Target, bacterial dihydrofolate reductase (the sequence may be a single domain): MTQPAISMIVARSRNHVIGRDNQMPWKISADLQFFKRVTMGHPVIMGRKTWESIGRPLPGRRNIVVSRNASYQATGGELVGSLDEALKSLSEFPRVFVIGGEQLFTQAFPKADRLYITEIDIDIEGGDTFFEVPNESDWKEVERTPGSEGDVNFSFITLERK
Starting binder, a 90-residue minibinder: MSEELREVLGFDPKIVKEKGYTVEELKKRSKGYMWFYEFDANEIVKALKEKGVDEKIIEKYREIVKSKEPADAFLELIVKEPEVLEKLLE

The target is the enzyme that reduces dihydrofolate to tetrahydrofolate. The site discussed here is built mainly from two helical stretches, S29 to K36 and S53 to I54, plus the loops carrying P25, K27, I28 and R56 to R61, with E149 on a nearby strand. It mixes greasy residues (L32, F35, I54, L58) with basic ones (K27, K36, R56, R61).

Everything below, structures and outcomes alike, is a computed prediction; nothing was measured. Each round is compared with the baseline, meaning the best design up to that point. The starting binder had no reliably modelled pose, so its contacts can't be quoted.

### Round 1: Y37A

The mutation Y37A, on the binder's fourth helix, left predicted binding about the same, and the baseline stayed as it was. It swapped a large aromatic side chain for a methyl group. With no trustworthy pose on either side of the change, the contacts can't say why so large a cut mattered so little.

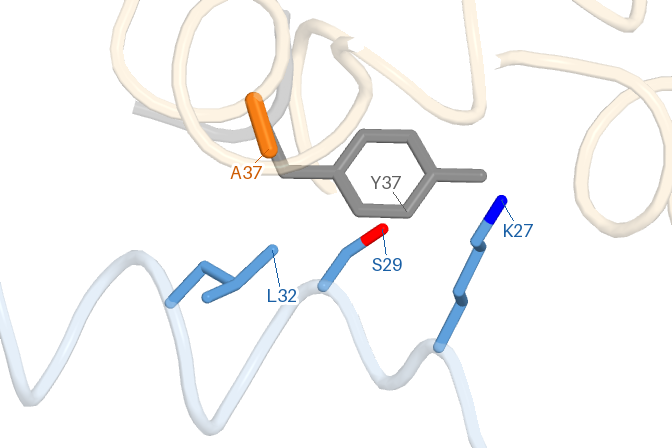
Close-up of Y37A, with the old side chain in gray, the new one in orange and the target's K27, S29 and L32 in blue. Dashes in these pictures mark polar contacts in a single prediction; the description keeps to bonds found in a majority of the models.

### Round 2: Y37L/E69L

Y37L, on helix 4, was paired with E69L, in a loop further along the binder. Predicted binding was weaker, so neither was kept. Both put a greasy leucine where there had been a polar group, and E69L also removed a negative charge. The pose was again too uncertain to show which of the two did the harm.

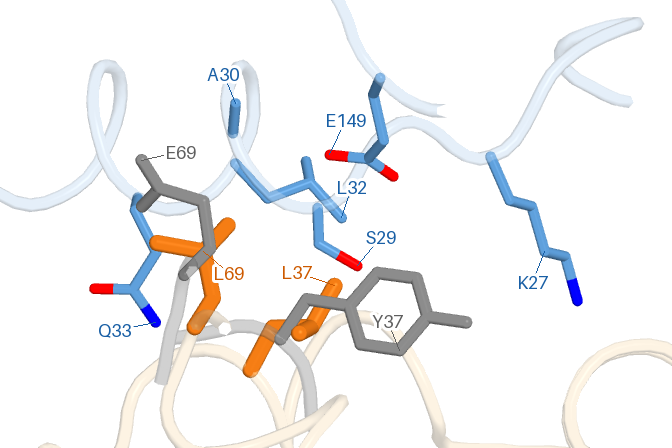
Close-up of Y37L and E69L, with the target's K27, S29, A30, L32, Q33 and E149.

### Round 3: E38I

E38I, near the end of helix 4, was expected to hurt, and the baseline was unchanged. The mutation replaced a charged side chain with a purely hydrophobic one. No contacts could be read, but the site includes basic K36 and R61, and isoleucine can offer them neither charge nor a hydrogen bond. That is a plausible reason, not a demonstrated one.

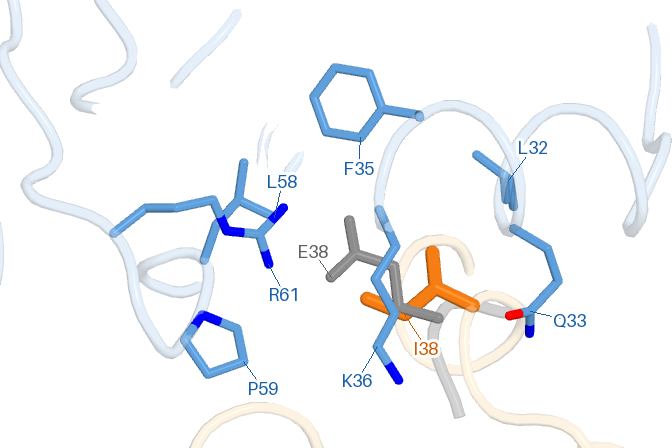
Close-up of E38I, with the target's L32, Q33, F35, K36, L58, P59 and R61.

### Round 4: Y33A/E38Y

Y33A and E38Y, both on helix 4, came out with weaker predicted binding and were dropped. The first removed an aromatic ring; the second exchanged a negative charge for one. Without a dependable pose, the loss can't be divided between them. It was, though, the second time that a design without E38 had fallen behind.

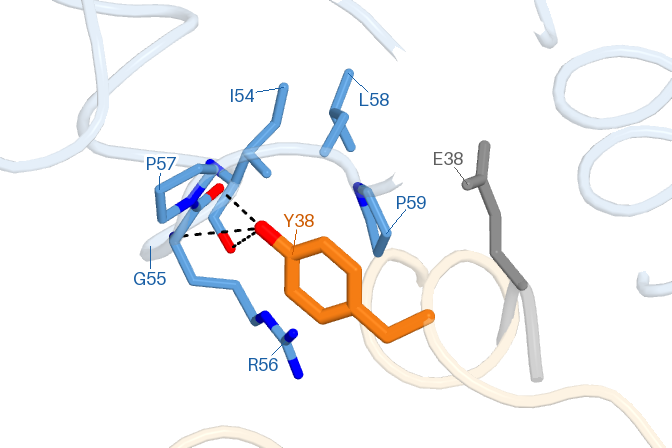
Close-up of E38Y, with the old binder laid onto the new pose and the target's I54, G55, R56, P57, L58 and P59.

### Round 5: V8I/M34E

V8I, on helix 1, came together with M34E, on helix 4. The modelled interface deteriorated, and the baseline held. V8I was a mild change between two greasy side chains, while M34E put a negative charge in place of a flexible hydrophobic one. The charge looks like the likelier culprit at a site this rich in greasy residues, but no contacts were available to confirm it.

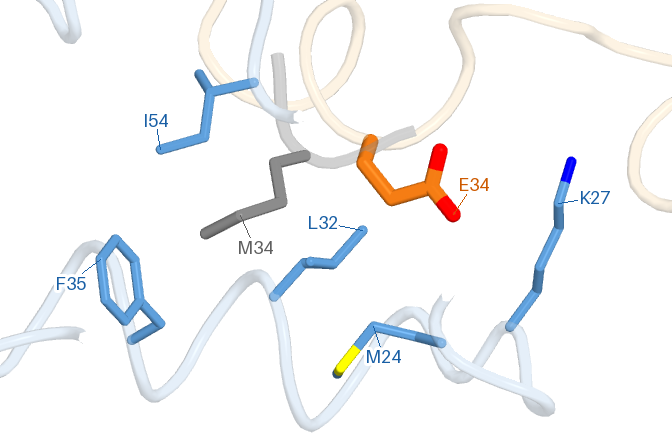
Close-up of M34E, with the target's M24, K27, L32, F35 and I54.

### Round 6: Y37A/E38Q

Y37A returned, this time joined by E38Q. The pair was expected to help, and both mutations were carried forward. Contacts could now be read: A37 lay against the target's L32, and its backbone hydrogen-bonded to Q33. Q38 touched L58, its side chain hydrogen-bonded to R61, and its backbone did the same with K36.

Glutamine is neutral but still polar, which probably suits a spot with both a greasy neighbour and a basic one. Y37A alone had changed little, so the gain came from E38Q or from the combination; E38Q was never tried alone.

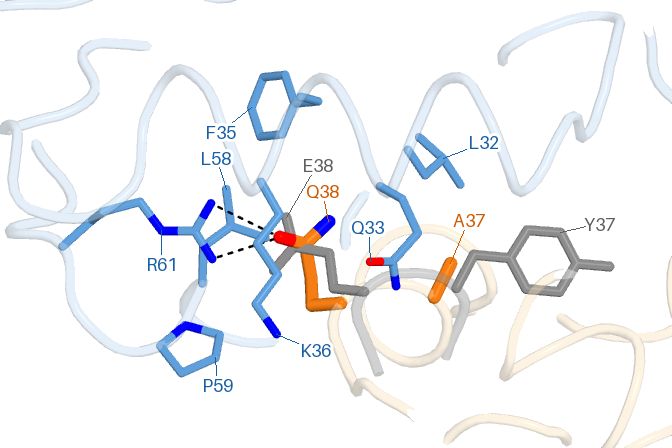
Close-up of E38Q and Y37A, with the target's L32, Q33, F35, K36, L58, P59 and R61.

### Round 7: E4I/E7Q/F39P/D40N

Two mutations on helix 1, E4I and E7Q, were combined with two in the loop after helix 4, F39P and D40N. Predicted binding was far weaker, and all four were discarded. In the baseline, E4 rested against the target's R56 and E7 formed a salt bridge with it, while F39 and D40 made only marginal contact near K36.

The variant had no dependable pose. Losing two negative charges beside an arginine is a reasonable explanation, though a proline in the loop could also have done damage.

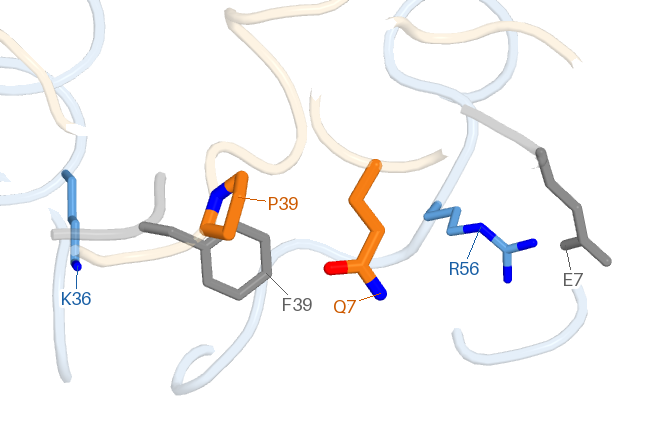
Close-up of F39P and E7Q, with the variant laid onto the earlier design's pose and the target's K36 and R56.

### Round 8: M34I

M34I, on helix 4, made next to no difference to predicted binding, so the baseline stayed. M34 had touched the target's L32, F35 and I54; I34 kept L32 and I54 but exchanged F35 for M24. One hydrophobic side chain stood in for another in a greasy pocket, which fits the flat result.

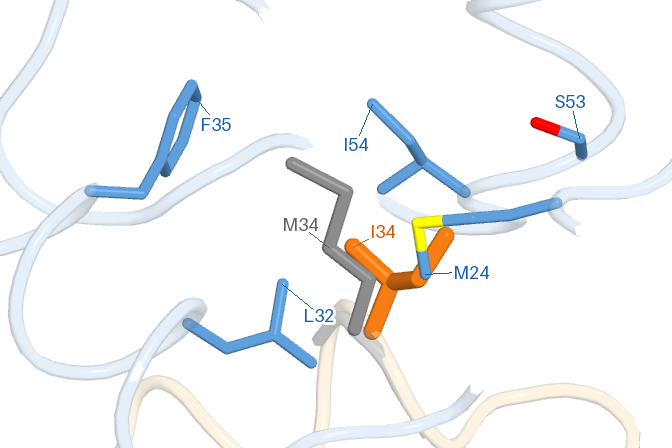
Close-up of M34I, with the target's M24, L32, F35, S53 and I54.

### Round 9: Y33F

Y33F, also on helix 4, gave stronger predicted binding and became part of the baseline. The mutation removed only a hydroxyl group. Y33 had touched the target's K27 and L32 and hydrogen-bonded to S29; F33 lost that bond but kept its place against K27 and L32, and now lay against S29 too. The likely reading is that the ring mattered here and that burying the polar hydroxyl cost more than its bond returned.

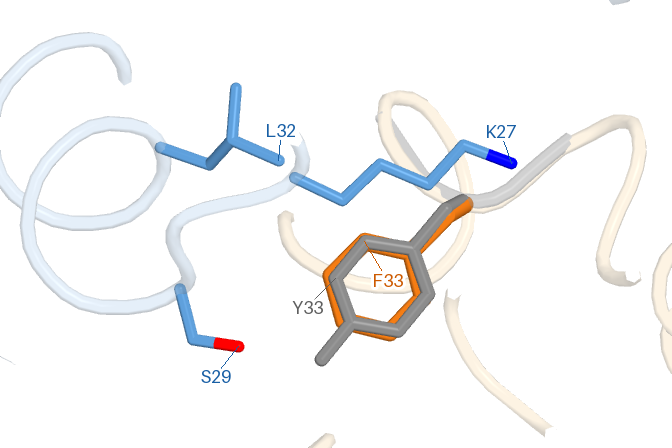
Close-up of Y33F, with the target's K27, S29 and L32.

### Round 10: Q38M/A71S

Q38M, on helix 4, and A71S, on helix 7, were expected to hurt badly, and neither was kept. Before the change, Q38 contacted the target's L58 and P59 and its side chain hydrogen-bonded to R61; A71 only grazed S29. The variant's pose couldn't be trusted. Methionine can't replace glutamine's hydrogen bond to R61, which probably accounts for much of the loss, although A71S wasn't tested separately.

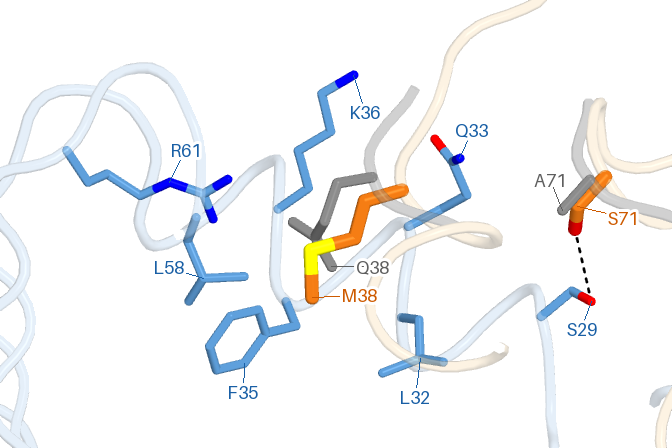
Close-up of Q38M and A71S, with the target's S29, L32, Q33, F35, K36, L58 and R61.

### Round 11: M34F/F39L

M34F, on helix 4, and F39L, in the loop just after it, improved the modelled interface together and joined the baseline. F34 kept the target's L32, F35 and I54 and added M24 and L58. L39 gave up F39's contact with P59, but its backbone now hydrogen-bonded to Q33. Nearby, Q38 moved from L58 and P59 to L32 and F35.

A larger aromatic side chain filling a greasy pocket is a sensible explanation, but nothing here separates M34F from F39L.

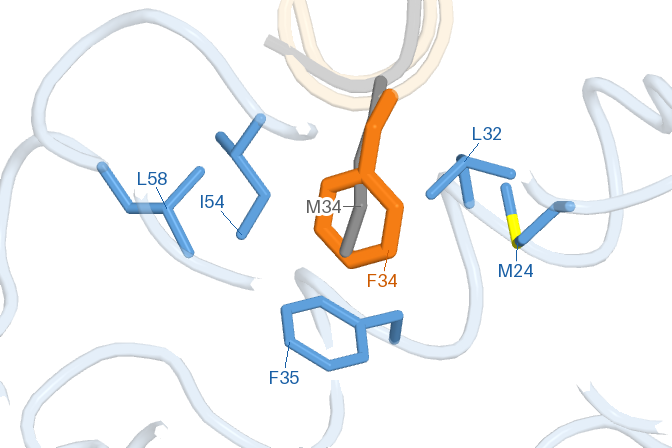
Close-up of M34F, with the target's M24, L32, F35, I54 and L58.

### Round 12: R6K/V8A/K28M/K80E

This round combined R6K and V8A on helix 1, K28M on helix 3 and K80E on helix 7. Predicted binding was stronger, and all four mutations were carried forward. Positions 6 and 80 had no lasting contact with the target before or after, and V8A gave up a contact with R56.

At position 28 the backbone hydrogen bond to the target's K27 survived, and the new methionine side chain also lay against that lysine. Taking a positive charge away from another one may have helped, but the four were never separated.

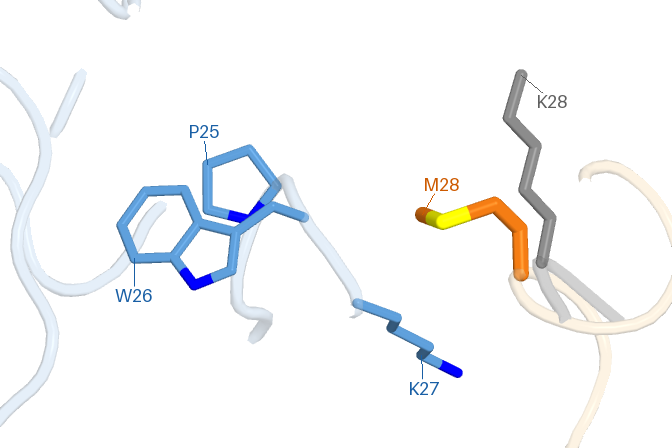
Close-up of K28M, with the target's P25, W26 and K27.

### Round 13: S2A/E69D

S2A, at the start of helix 1, and E69D, in the loop before helix 7, made predicted binding far weaker, and the baseline stood. Position 2 didn't touch the target in either version. E69 had rested against the target's S29 and A30, with its charge uncomfortably close to E149; D69 touched Q33 instead.

Elsewhere, Q38 lost L32 and F35, and L39 lost its backbone bond to Q33. Aspartate has the same charge but is shorter, so reach is a possible cause.

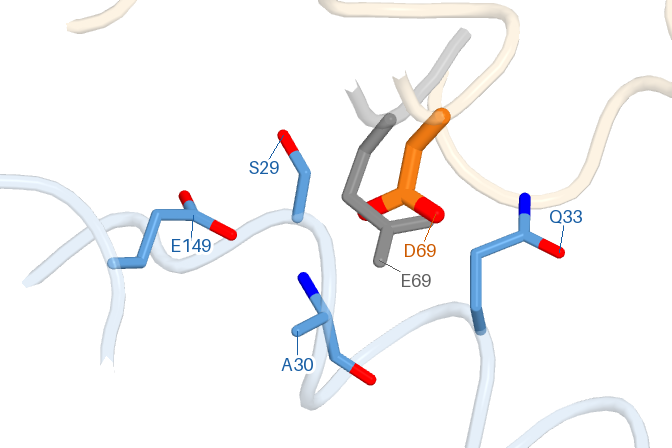
Close-up of E69D, with the target's S29, A30, Q33 and E149.

### Round 14: F34Y/D72E

F34Y, on helix 4, and D72E, on helix 7, gave weaker predicted binding and went no further. Y34 kept the target's L32, F35 and I54, but traded L58 for M24. E72 kept the hydrogen bond to S29 and also the unfavourable closeness to E149, another negative charge. The binder's E43 lost its salt bridge with K36. A polar hydroxyl in a greasy pocket is one likely cost, though D72E may have contributed.

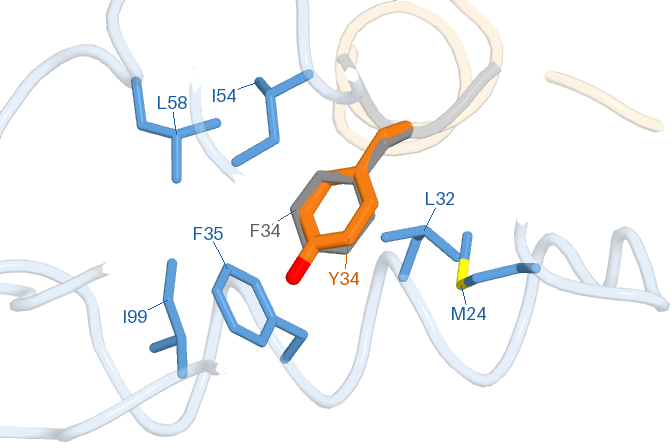
Close-up of F34Y, with the target's M24, L32, F35, I54, L58 and I99.

### Round 15: K6R/M28E/F33Y/F34M

K6R on helix 1, M28E on helix 3, and F33Y and F34M on helix 4 were made together. The modelled interface deteriorated sharply, and the baseline was untouched. Position 6 still made no lasting contact. E28 kept its backbone bond to the target's K27 but lost the side-chain contact, and M34 no longer reached L58.

Y33 gained hydrogen bonds to S29, yet that didn't rescue the design. Less greasy contact around positions 28 and 34 may explain part of the drop.

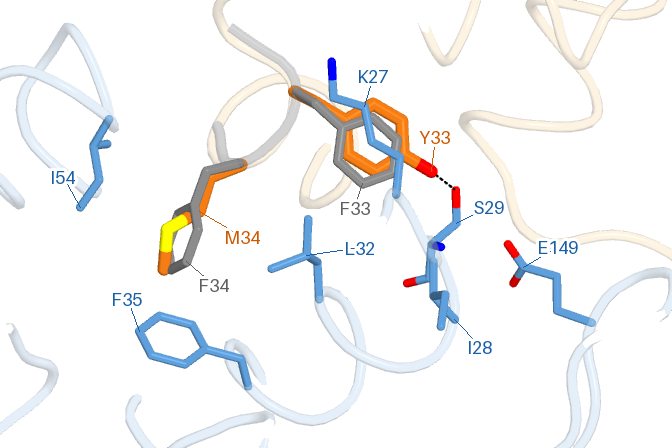
Close-up of F33Y and F34M, with the target's K27, I28, S29, L32, F35, I54 and E149.

### Round 16: F33Y

F33Y, now on its own, was expected to hurt, and the baseline kept its phenylalanine. Y33 still touched the target's K27, I28 and L32, and its side chain hydrogen-bonded to S29 and to the backbone of I28 and S29. More hydrogen bonds, then, came with a weaker prediction. As in round 9, the probable cost is burying a polar hydroxyl where a plain ring suffices.

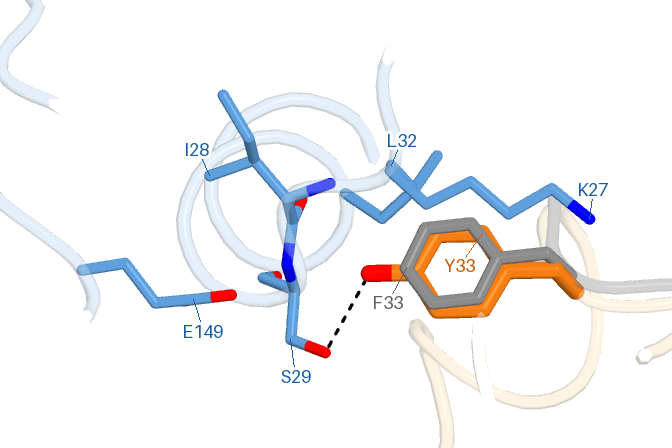
Close-up of F33Y, with the target's K27, I28, S29, L32 and E149.

### Round 17: E69D

E69D, without S2A this time, again left predicted binding far weaker, and E69 stayed. D69 touched the target's S29 and Q33, and its side chain hydrogen-bonded to the backbone of A30, while its charge remained close to E149. Locally that looks no poorer than before. The visible losses were elsewhere: F33 lost I28, and Q38 lost L32 and F35. The contacts don't fully explain so large a drop.

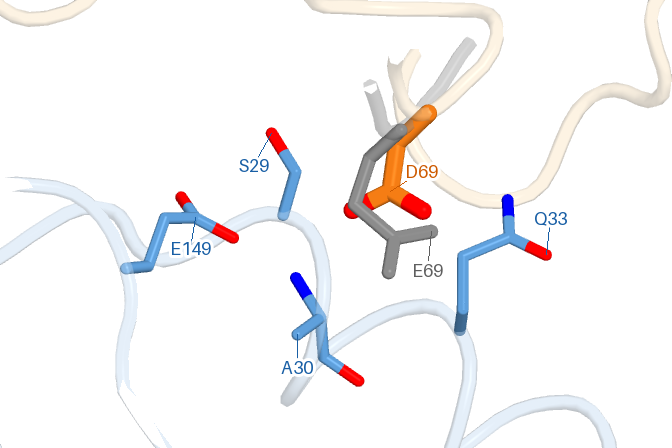
Close-up of E69D, with the target's S29, A30, Q33 and E149.

### Round 18: E4K/L39M

E4K, on helix 1, and L39M, in the loop after helix 4, weakened predicted binding, and neither was adopted. E4 had rested against the target's R56; K4 hardly met it, as might be expected of two positive charges. M39 kept the backbone hydrogen bond to Q33, so that contact doesn't account for the loss. The salt bridge between the binder's E43 and the target's K36 also disappeared. E4K is the easier one to blame, but the two weren't separated.

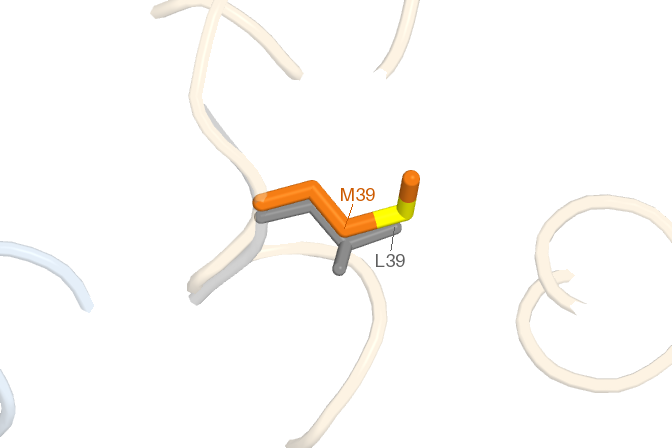
Close-up of L39M, where no target residue is close enough to be drawn.

### The best design

The best design overall was the one from round 12, with a confidently modelled interface and far stronger predicted binding than the start: MSEELKEALGFDPKIVKEKGYTVEELKMRSKGFFWFAQLDANEIVKALKEKGVDEKIIEKYREIVKSKEPADAFLELIVEEPEVLEKLLE

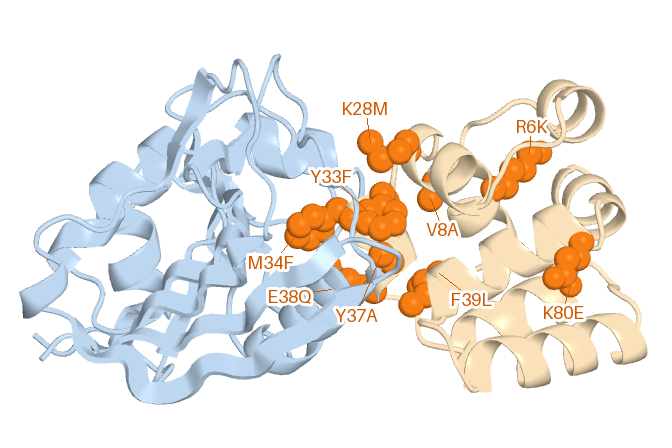
The whole final complex, with the target in pale blue, the binder in pale orange and the side chains that differ from the start as orange spheres.

### What this target wants from a binder

The predictions favored a binder whose fourth helix carries most of the interface. Position 33 has the clearest evidence: phenylalanine beat tyrosine in both directions, each time as a single change, so an aromatic ring without a hydroxyl is preferred against the target's K27, S29 and L32.

Position 34 faces L32, F35, I54 and L58 and seems to want a greasy side chain. Phenylalanine is the favored choice, though it arrived with F39L; the designs with glutamate or tyrosine there also carried other changes.

Position 38 favors glutamine, which can touch greasy neighbours and still hydrogen-bond to R61. Isoleucine alone was predicted to be worse, as were the combinations containing tyrosine or methionine. Next to it, alanine at 37 is small and sufficient.

On helix 1, E4 and E7 put negative charge beside R56, and the combinations that removed it fared worse. Keep E69 too: shortening it to aspartate was costly even alone, for reasons the contacts leave partly open. Methionine at 28 is reasonable beside K27, but its share of the gain is unknown.

What to avoid, on these predictions, is polar or charged groups in the pocket around L32 and I54, greasy replacements at 38, and positive charge facing R56. Extra hydrogen bonds are no guarantee either: F33Y gained several and was still expected to bind less well.